Designing a minibinder against an Enterococcus PqqD family protein

The target is a PqqD family protein from Enterococcus: MKINEQVIYEKMGNEVYLNIEDDSFVLDNEVSIYIFDLLKVEQTPEGIKQLVREKFPSTEEFTDEEKEEYIDEFLFVLQKNHIIH

The starting binder is: SNLSEAEMAELIKSLAREALILYLQFLSAVQKIERENPGDEELIQKLIQEAKEKMKGKSEELIAEMQEVGEQSPELQKLYAYYMARLEEIQNQ

Predicted starting complex, target first:
């Protein structure tokens, strides 16, 4: 999976603005923005999960399983909106 | 005309977001026009000009708002200059 080449994006401050066709989106948290950056090249969901664990180490507040669920949900939203293919 | 510091900061963010979204929409339109009409430079330029005309009203509105806010807040001048340049690409006269 990787970013659809039709997506136009630009970073503004701590946010990333996306546009595809008539739809606009904002990424406003650091994990989502990191995953988006990873998707500039071909990735697997497992590869993304591994890289996110390395970049954002687990704390007592969030388990690896909770992070993986967030990543799966975020990737599903990106696919549903044609931001990745 | 007597906006608080917090109200001014929020207006700045709102105008910058609107300008960026409009610019990204313009770039998407140009990309689609080029993708759908490969090699037809005359048609591509005609369609880009039509897209600019459709967006001209909103672009002019945003530029006027940013100029008014920039007169009230010097710290906006950097954001203002950046987004004004992007909007002027849309408004090509």
């Amino acid at each position: 999976m990787k970013i659809n080449e039709q997506v136009i994006y630009e970073k503004m401050g701590n946010e990333v603005y996306l546009n595809i066709e008539d739809d606009s989106f904002v990424l406003d948290n650091e994990v989502s923005i990191y995953i988006f950056d990873l998707l500039k090249v071909e990735q697997t969901p497992e590869g993304i999960k591994q890289l996110v664990r390395e970049k954002f180490p687990s704390t007592e507040e969030f388990t690896d399983e909770e992070k993986e669920e967030y990543i799966d949900e975020f990737l599903f939203v990106l696919q549903k909106n044609h931001i990745i293919h | 005309s007597n906006l608080s510091e917090a109200e001014m900061a929020e207006l700045i963010k709102s105008l910058a977001r609107e300008a960026l979204i409009l610019y990204l929409q313009f770039l998407s339109a140009v990309q689609k026009i080029e993708r759908e009409n490969p090699g037809d430079e005359e048609l591509i330029q005609k369609l880009i000009q039509e897209a600019k005309e459709k967006m001209k009203g909103k672009s002019e509105e945003l530029i006027a708002e940013m100029q008014e806010v920039g007169e009230q807040s010097p710290e906006l001048q950097k954001l203002y200059a950046y987004y004004m340049a992007r909007l002027e690409e849309i408004q090509n006269q």

All structures and binding effects here are computed estimates that only experiments could confirm.

On the binder's first helix, Leu20 rests against target Glu10, Met12 and Tyr17, Leu24 meets that same tyrosine, and Gln25 grazes target Asn19 and Ser24. Do tryptophan in place of Leu20, asparagine in place of Leu24 and threonine in place of Gln25 help or harm binding?

They harm predicted binding greatly, and the starting design remains the running best. No reliable bound pose emerges. Enlarging one leucine and making the other polar may spoil a hydrophobic patch.

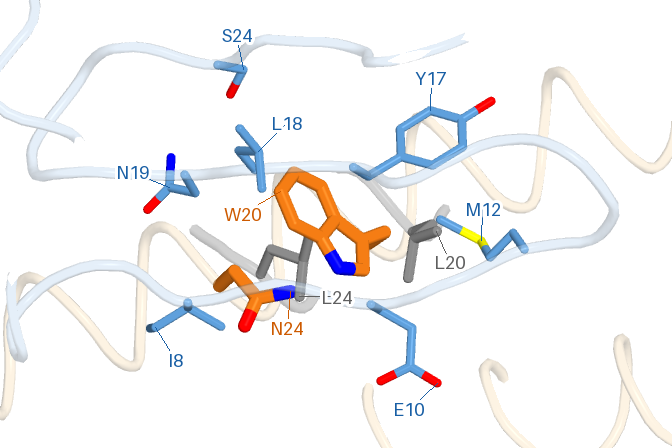
Tryptophan in place of Leu20 and asparagine in place of Leu24 near target Glu10, Met12 and Tyr17, with old side chains gray, new ones orange and target residues blue. Here and below, any dashes link polar atoms that lie close in one sampled model; the text goes by what most predictions agree on, which may be fewer bonds.

Binder Leu27 touches target Ile8, Ser28 hydrogen-bonds to target Asn19, and Tyr83, on the third helix, lies against target Met12. Should a design with tyrosine in place of Leu27, phenylalanine in place of Ser28 and isoleucine in place of Tyr83 bind worse than the running best?

Yes, it is predicted to bind far worse, and its placement is uncertain. Phenylalanine cannot supply serine's hydrogen bond, and the new rings may crowd the interface, but no one mutation can be blamed.

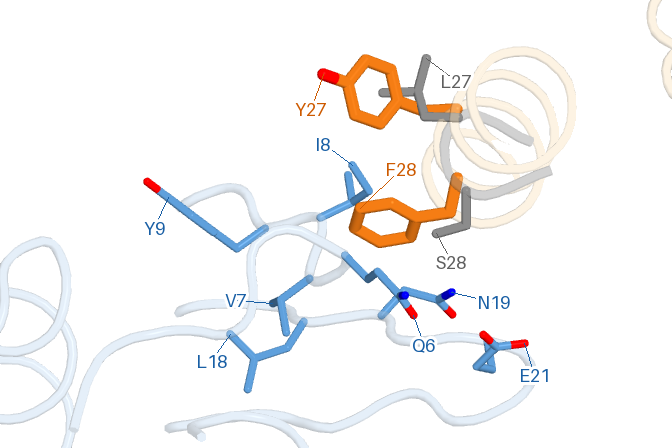
Phenylalanine in place of Ser28 and tyrosine in place of Leu27, overlaid on the earlier pose near target Ile8 and Asn19.

Binder Leu20 and Ile21 both contact target Tyr17, while Gln31 touches target Gln6 and hydrogen-bonds to the backbone of target Glu5. How do proline in place of Leu20, arginine in place of Ile21 and isoleucine in place of Gln31 affect the bound state?

The modelled bound state is strongly destabilised, with no dependable pose. Proline tends to disrupt a helix, and the added charge and removed amide could also contribute.

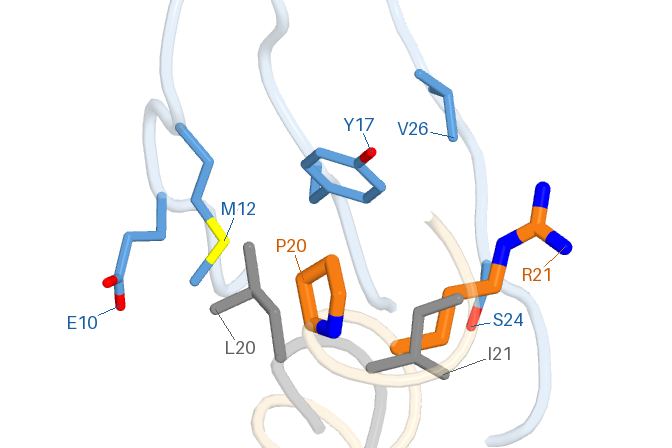
Proline in place of Leu20 and arginine in place of Ile21, near target Glu10, Met12 and Tyr17.

What is the net effect of phenylalanine in place of Leu20, which spans target Glu10, Met12 and Tyr17, together with asparagine in place of Ser28, the partner of target Asn19?

A net loss in binding is predicted, though smaller than the preceding ones. The binder cannot be placed with confidence. Both mutations keep the general chemistry while adding bulk, which suggests that at least one site is sensitive to shape.

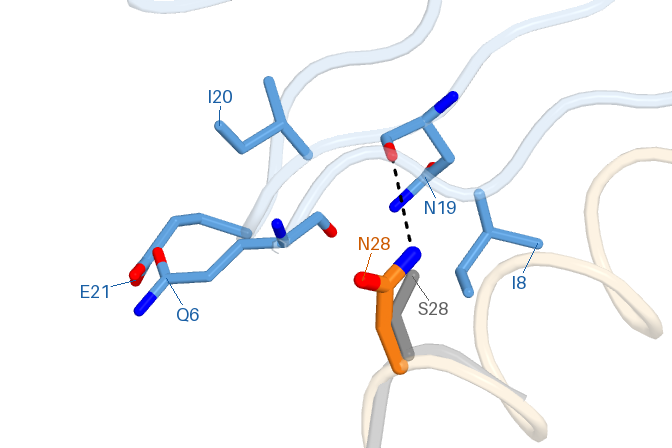
Asparagine in place of Ser28, near target Ile8, Asn19 and Glu21.

Binder Ala16 touches target Met12, Ile21 leans on target Tyr17, and Gln25 skims target Asn19 and Ser24. Were the binder to carry serine in place of Ala16, alanine in place of Ile21 and leucine in place of Gln25, how would it fare?

It is expected to fare far worse than the running best. There is no trustworthy pose to inspect, but trimming Ile21 plausibly removes hydrophobic cover from the target's tyrosine.

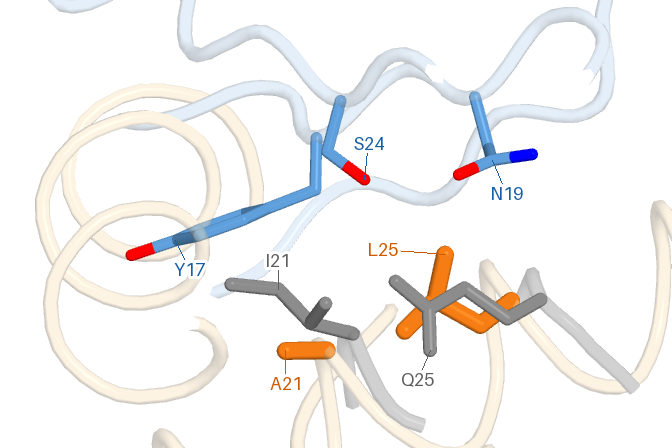
Alanine in place of Ile21 and leucine in place of Gln25, overlaid on the earlier pose near target Tyr17, Asn19 and Ser24.

Put plainly, does leucine in place of Ala16, the small first-helix residue against target Met12, help or harm binding?

It helps predicted binding, and this design becomes the running best. Leu16 still touches target Met12, perhaps offering it more nonpolar surface. Contacts also shift elsewhere: target Glu10 loses its contact with binder Leu20 and its hydrogen bond to Tyr82, but gains packing from Ile90 and a hydrogen bond from Gln93. Binder Gln31 moves from target Gln6 to Ile8, so the benefit may be partly indirect.

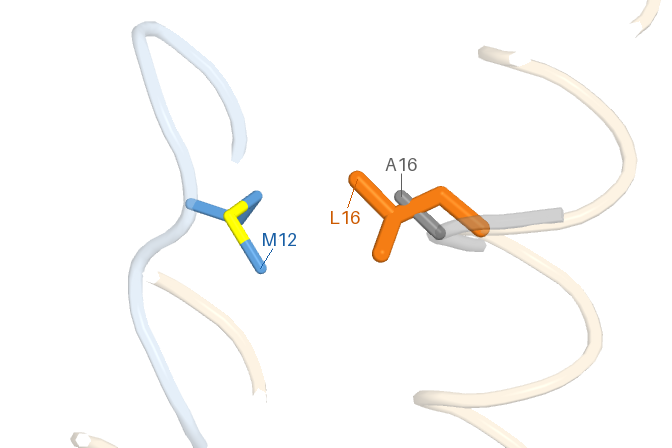
Leucine in place of Ala16, beside target Met12.

Binder Lys56 sits on the second helix and makes no lasting contact with the target. Should the design with leucine in place of Lys56 bind worse than the running best?

Yes, it is predicted to bind worse and is set aside. Leu56 also stays clear of the target. Binder Leu79 and Tyr82 replace Leu16 against target Met12, and Tyr82 regains its hydrogen bond to target Glu10 as Ile90 and Gln93 let go. The helices may settle differently, though the contacts do not reveal why.

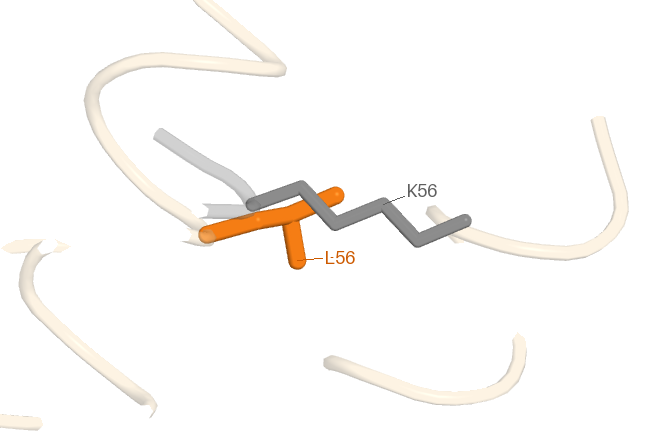
Leucine in place of Lys56, with no target residue near enough to draw.

Binder Leu16 touches target Met12, whereas Ala19, on the same helix, and Lys56 have no regular target partner. What is the net effect of alanine in place of Leu16, leucine in place of Ala19 and leucine in place of Lys56?

A net gain in binding is predicted, and all three mutations enter the running best. Ala16 only brushes target Met12, and neither new leucine holds a target contact. However, binder Leu20 regains target Glu10, Tyr83 meets target Met12, and Gln25 hydrogen-bonds to target Ser24. Altered packing within the binder may be responsible. Since Leu56 alone is unfavorable and Leu16 improves on the original alanine, these positions seem to depend on their surroundings.

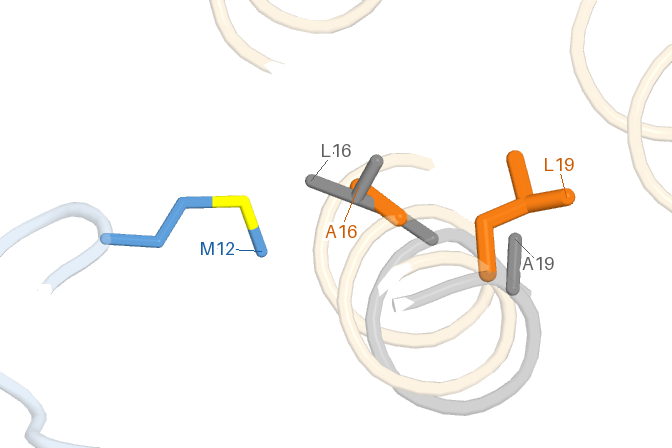
Alanine in place of Leu16 and leucine in place of Ala19, with target Met12.

Binder Ser28 hydrogen-bonds to target Asn19, and the terminal Gln93 to target Glu10. Were the binder to carry leucine in place of Ser28 and serine in place of Gln93, how would it fare?

It is expected to do far worse than the running best, and no convincing pose appears. Leucine's side chain cannot hydrogen-bond and serine has less reach than glutamine, so both polar links may be lost.

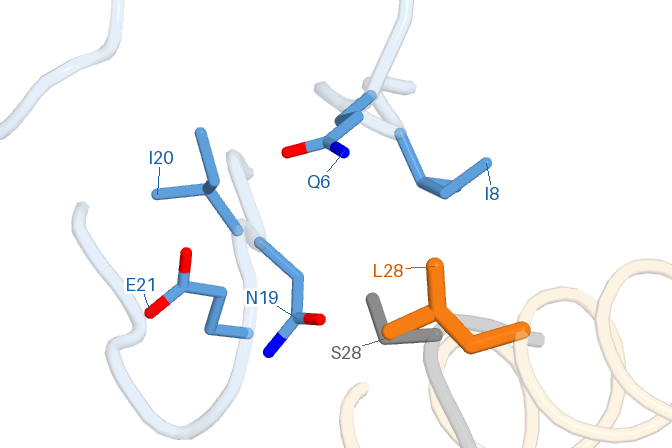
Leucine in place of Ser28, near target Ile8, Asn19 and Glu21.

Binder Leu24 now lies against target Glu10 and Tyr17. With histidine in place of Leu24, how would the binder compare with the running best?

Its predicted binding is far worse. His24 touches target Ile8, Tyr9, Tyr17 and Asn19, and binder Arg86 gains a salt bridge to target Glu10, while Gln25 loses its bond to target Ser24. The added contacts apparently cannot make up for putting a polar ring where a hydrophobic side chain fits.

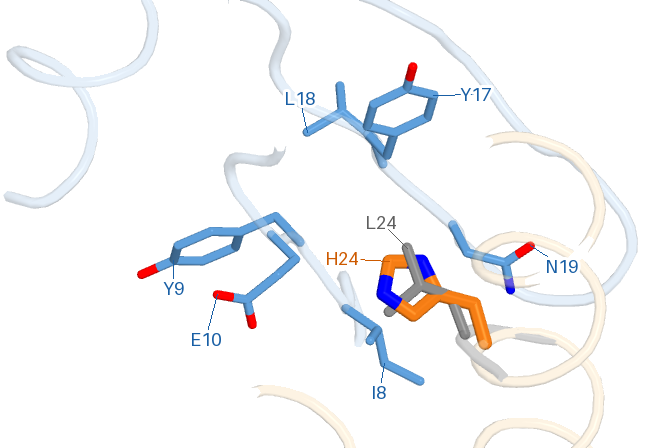
Histidine in place of Leu24, among target Ile8, Tyr9, Glu10, Tyr17 and Asn19.

Binder Leu20 covers target Glu10, Met12 and Tyr17, Leu27 meets target Ile8, and Arg35 now forms a salt bridge with target Glu21. Do tryptophan in place of Leu20, methionine in place of Leu27 and lysine in place of Arg35 help or harm?

They harm computed binding severely. Trp20 keeps target Met12 and Tyr17 but loses Glu10, as do binder Leu24 and Gln93. Met27 retains target Ile8, while Lys35 gives up the salt bridge and merely grazes target Gln6. The bulky indole and the missing ion pair are both plausible causes.

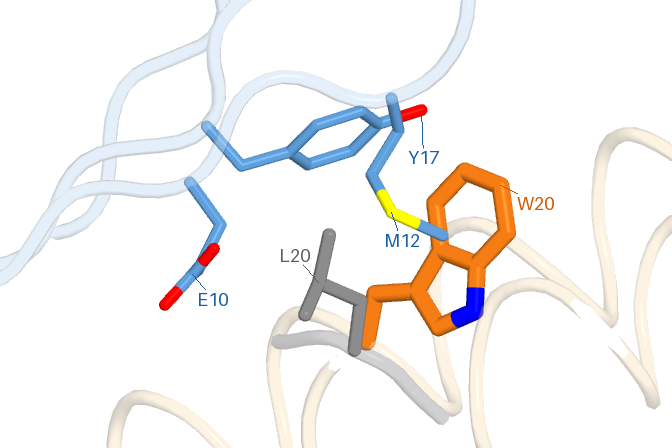
Tryptophan in place of Leu20, near target Glu10, Met12 and Tyr17.

Binder Pro74, on the third helix, has no persistent target contact. Should glutamate in place of Pro74 make the design bind worse than the running best?

No, predicted binding is about the same, and the running best keeps its proline. Glu74 does not engage the target either, which probably explains the tolerance.

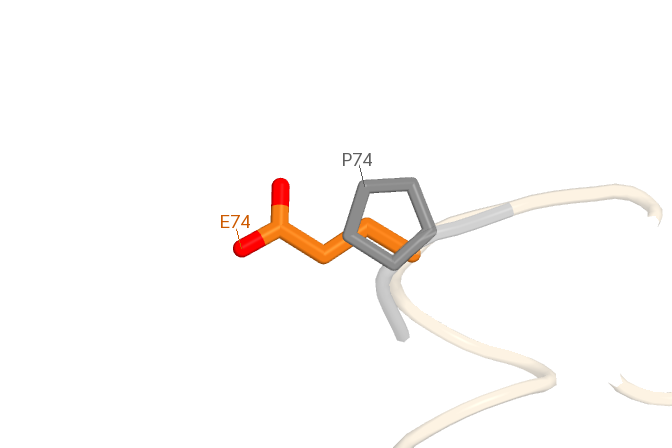
Glutamate in place of Pro74, with no target residue close enough to show.

Binder Tyr83 rests on target Met12. How would you characterise the impact of valine in place of Tyr83 on the bound state?

The modelled bound state is greatly destabilised. Val83 makes no stable target contact, and binder Leu87 also leaves target Met12. Binder Leu79 moves onto that methionine, and Tyr82 replaces Leu24 at target Glu10. Valine is probably too short to cover the methionine, and its branched shape is less suited to a helix.

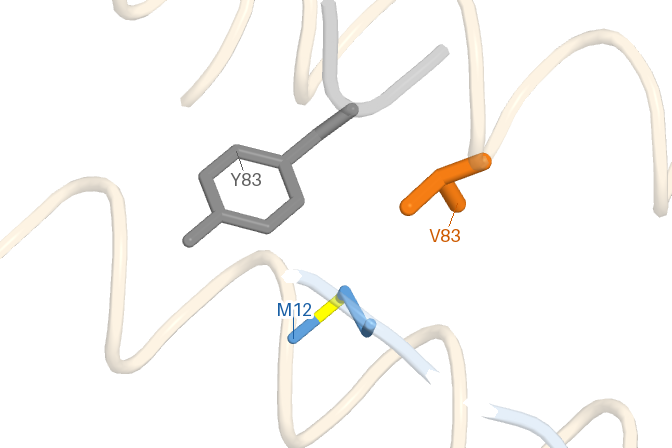
Valine in place of Tyr83 near target Met12, with the old binder overlaid on the new pose.

Binder Arg17 forms a salt bridge with target Glu15 and both touches and hydrogen-bonds to target Tyr17, while Gln31 contacts target Ile8. What is the net effect of asparagine in place of Arg17 and threonine in place of Gln31?

A large net loss in binding is predicted, with no well-defined pose. Both replacements are shorter and less favorable in a helix, so they may weaken the binding face, but their effects cannot be separated.

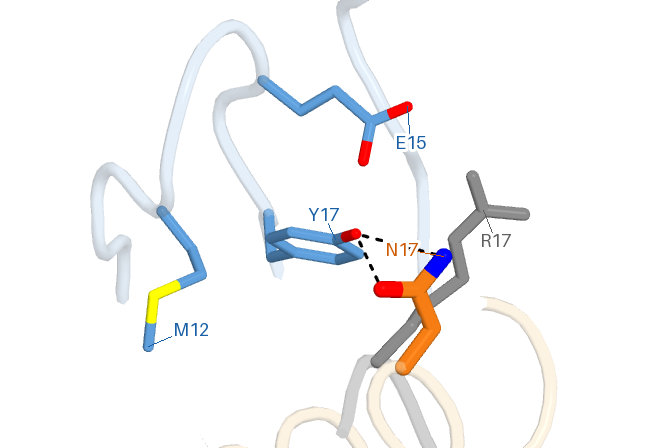
Asparagine in place of Arg17, near target Met12, Glu15 and Tyr17.

Binder Ile90, late in the third helix, sits against target Glu10. Were the binder to carry tyrosine in place of Ile90, how would it fare?

It is expected to bind far worse than the running best. Tyr90 touches target Glu10 and Met12 and hydrogen-bonds to the backbone of target Lys11. Yet binder Leu24 and Gln93 lose target Glu10, and Leu87 loses target Met12. The larger ring seems to make its contacts at its neighbours' expense.

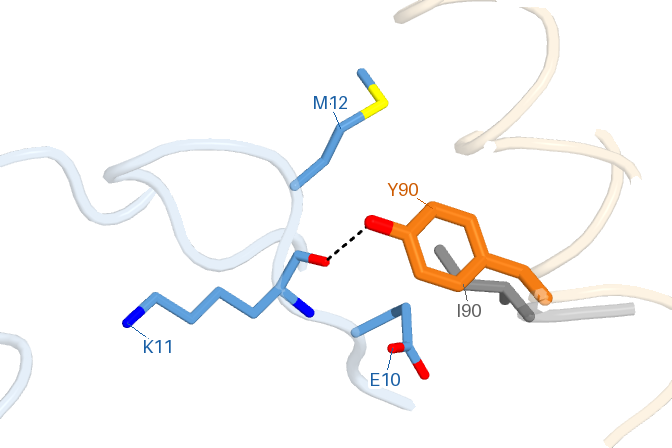
Tyrosine in place of Ile90, beside target Glu10, Lys11 and Met12.

Binder Arg17 engages target Glu15 and Tyr17, and Arg86, on the third helix, hydrogen-bonds to the backbone of target Lys11. Do alanine in place of Arg17 and glutamate in place of Arg86 help or harm?

They help predicted binding, and both join the running best. Ala17 still touches target Tyr17, while Glu86 only skims target Met12 and Gly13. Binder Leu24 gains target Leu18, and Gln25 loses its bond to target Ser24. Arginine is thus dispensable here, perhaps because binder Lys13 pairs with target Glu15. Alanine also favors a helix more than asparagine does, though neither mutation can be credited alone.

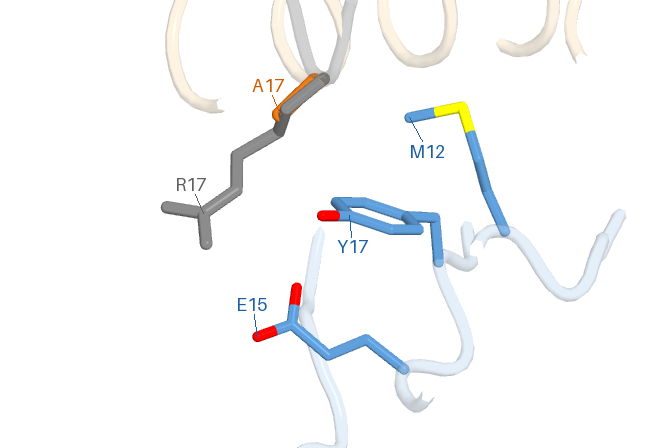
Alanine in place of Arg17, near target Met12, Glu15 and Tyr17.

This design is the overall best and is predicted to bind far better than the start. It carries Ala17, Leu19, Leu56 and Glu86, with position 16 back at alanine: SNLSEAEMAELIKSLAAELLILYLQFLSAVQKIERENPGDEELIQKLIQEAKEKMLGKSEELIAEMQEVGEQSPELQKLYAYYMAELEEIQNQ

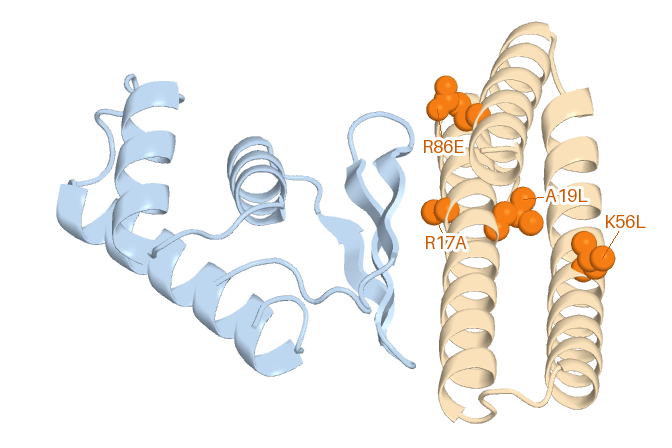
The final complex, with the target pale blue, the binder pale orange and side chains that differ from the start as orange spheres.

The predictions favor a binder that covers the target's strand residues Ile8, Glu10, Met12 and Tyr17 with moderately sized hydrophobic side chains. Binder Leu20, Ile21, Leu24 and Leu27 supply these from the first helix. From the third, the larger Tyr83 and Leu87 cover target Met12, and Ile90 meets target Glu10. Single mutations support Leu24, Tyr83 and Ile90 most directly.

Around this patch, the favored design has polar partners: a small Ser28 for target Asn19, Gln93 for target Glu10, and the positive Lys13 and Arg35 for target Glu15 and Glu21. Binder Gln31 adds contact with target Ile8, and positions away from the interface can matter too.

The predictions disfavor histidine at binder position 24, valine at 83 and tyrosine at 90. Combined mutations also argue, less directly, against aromatic rings or proline at 20 and larger side chains at 28. Overall, they favor a close fit across the whole patch over extra contacts from any one side chain.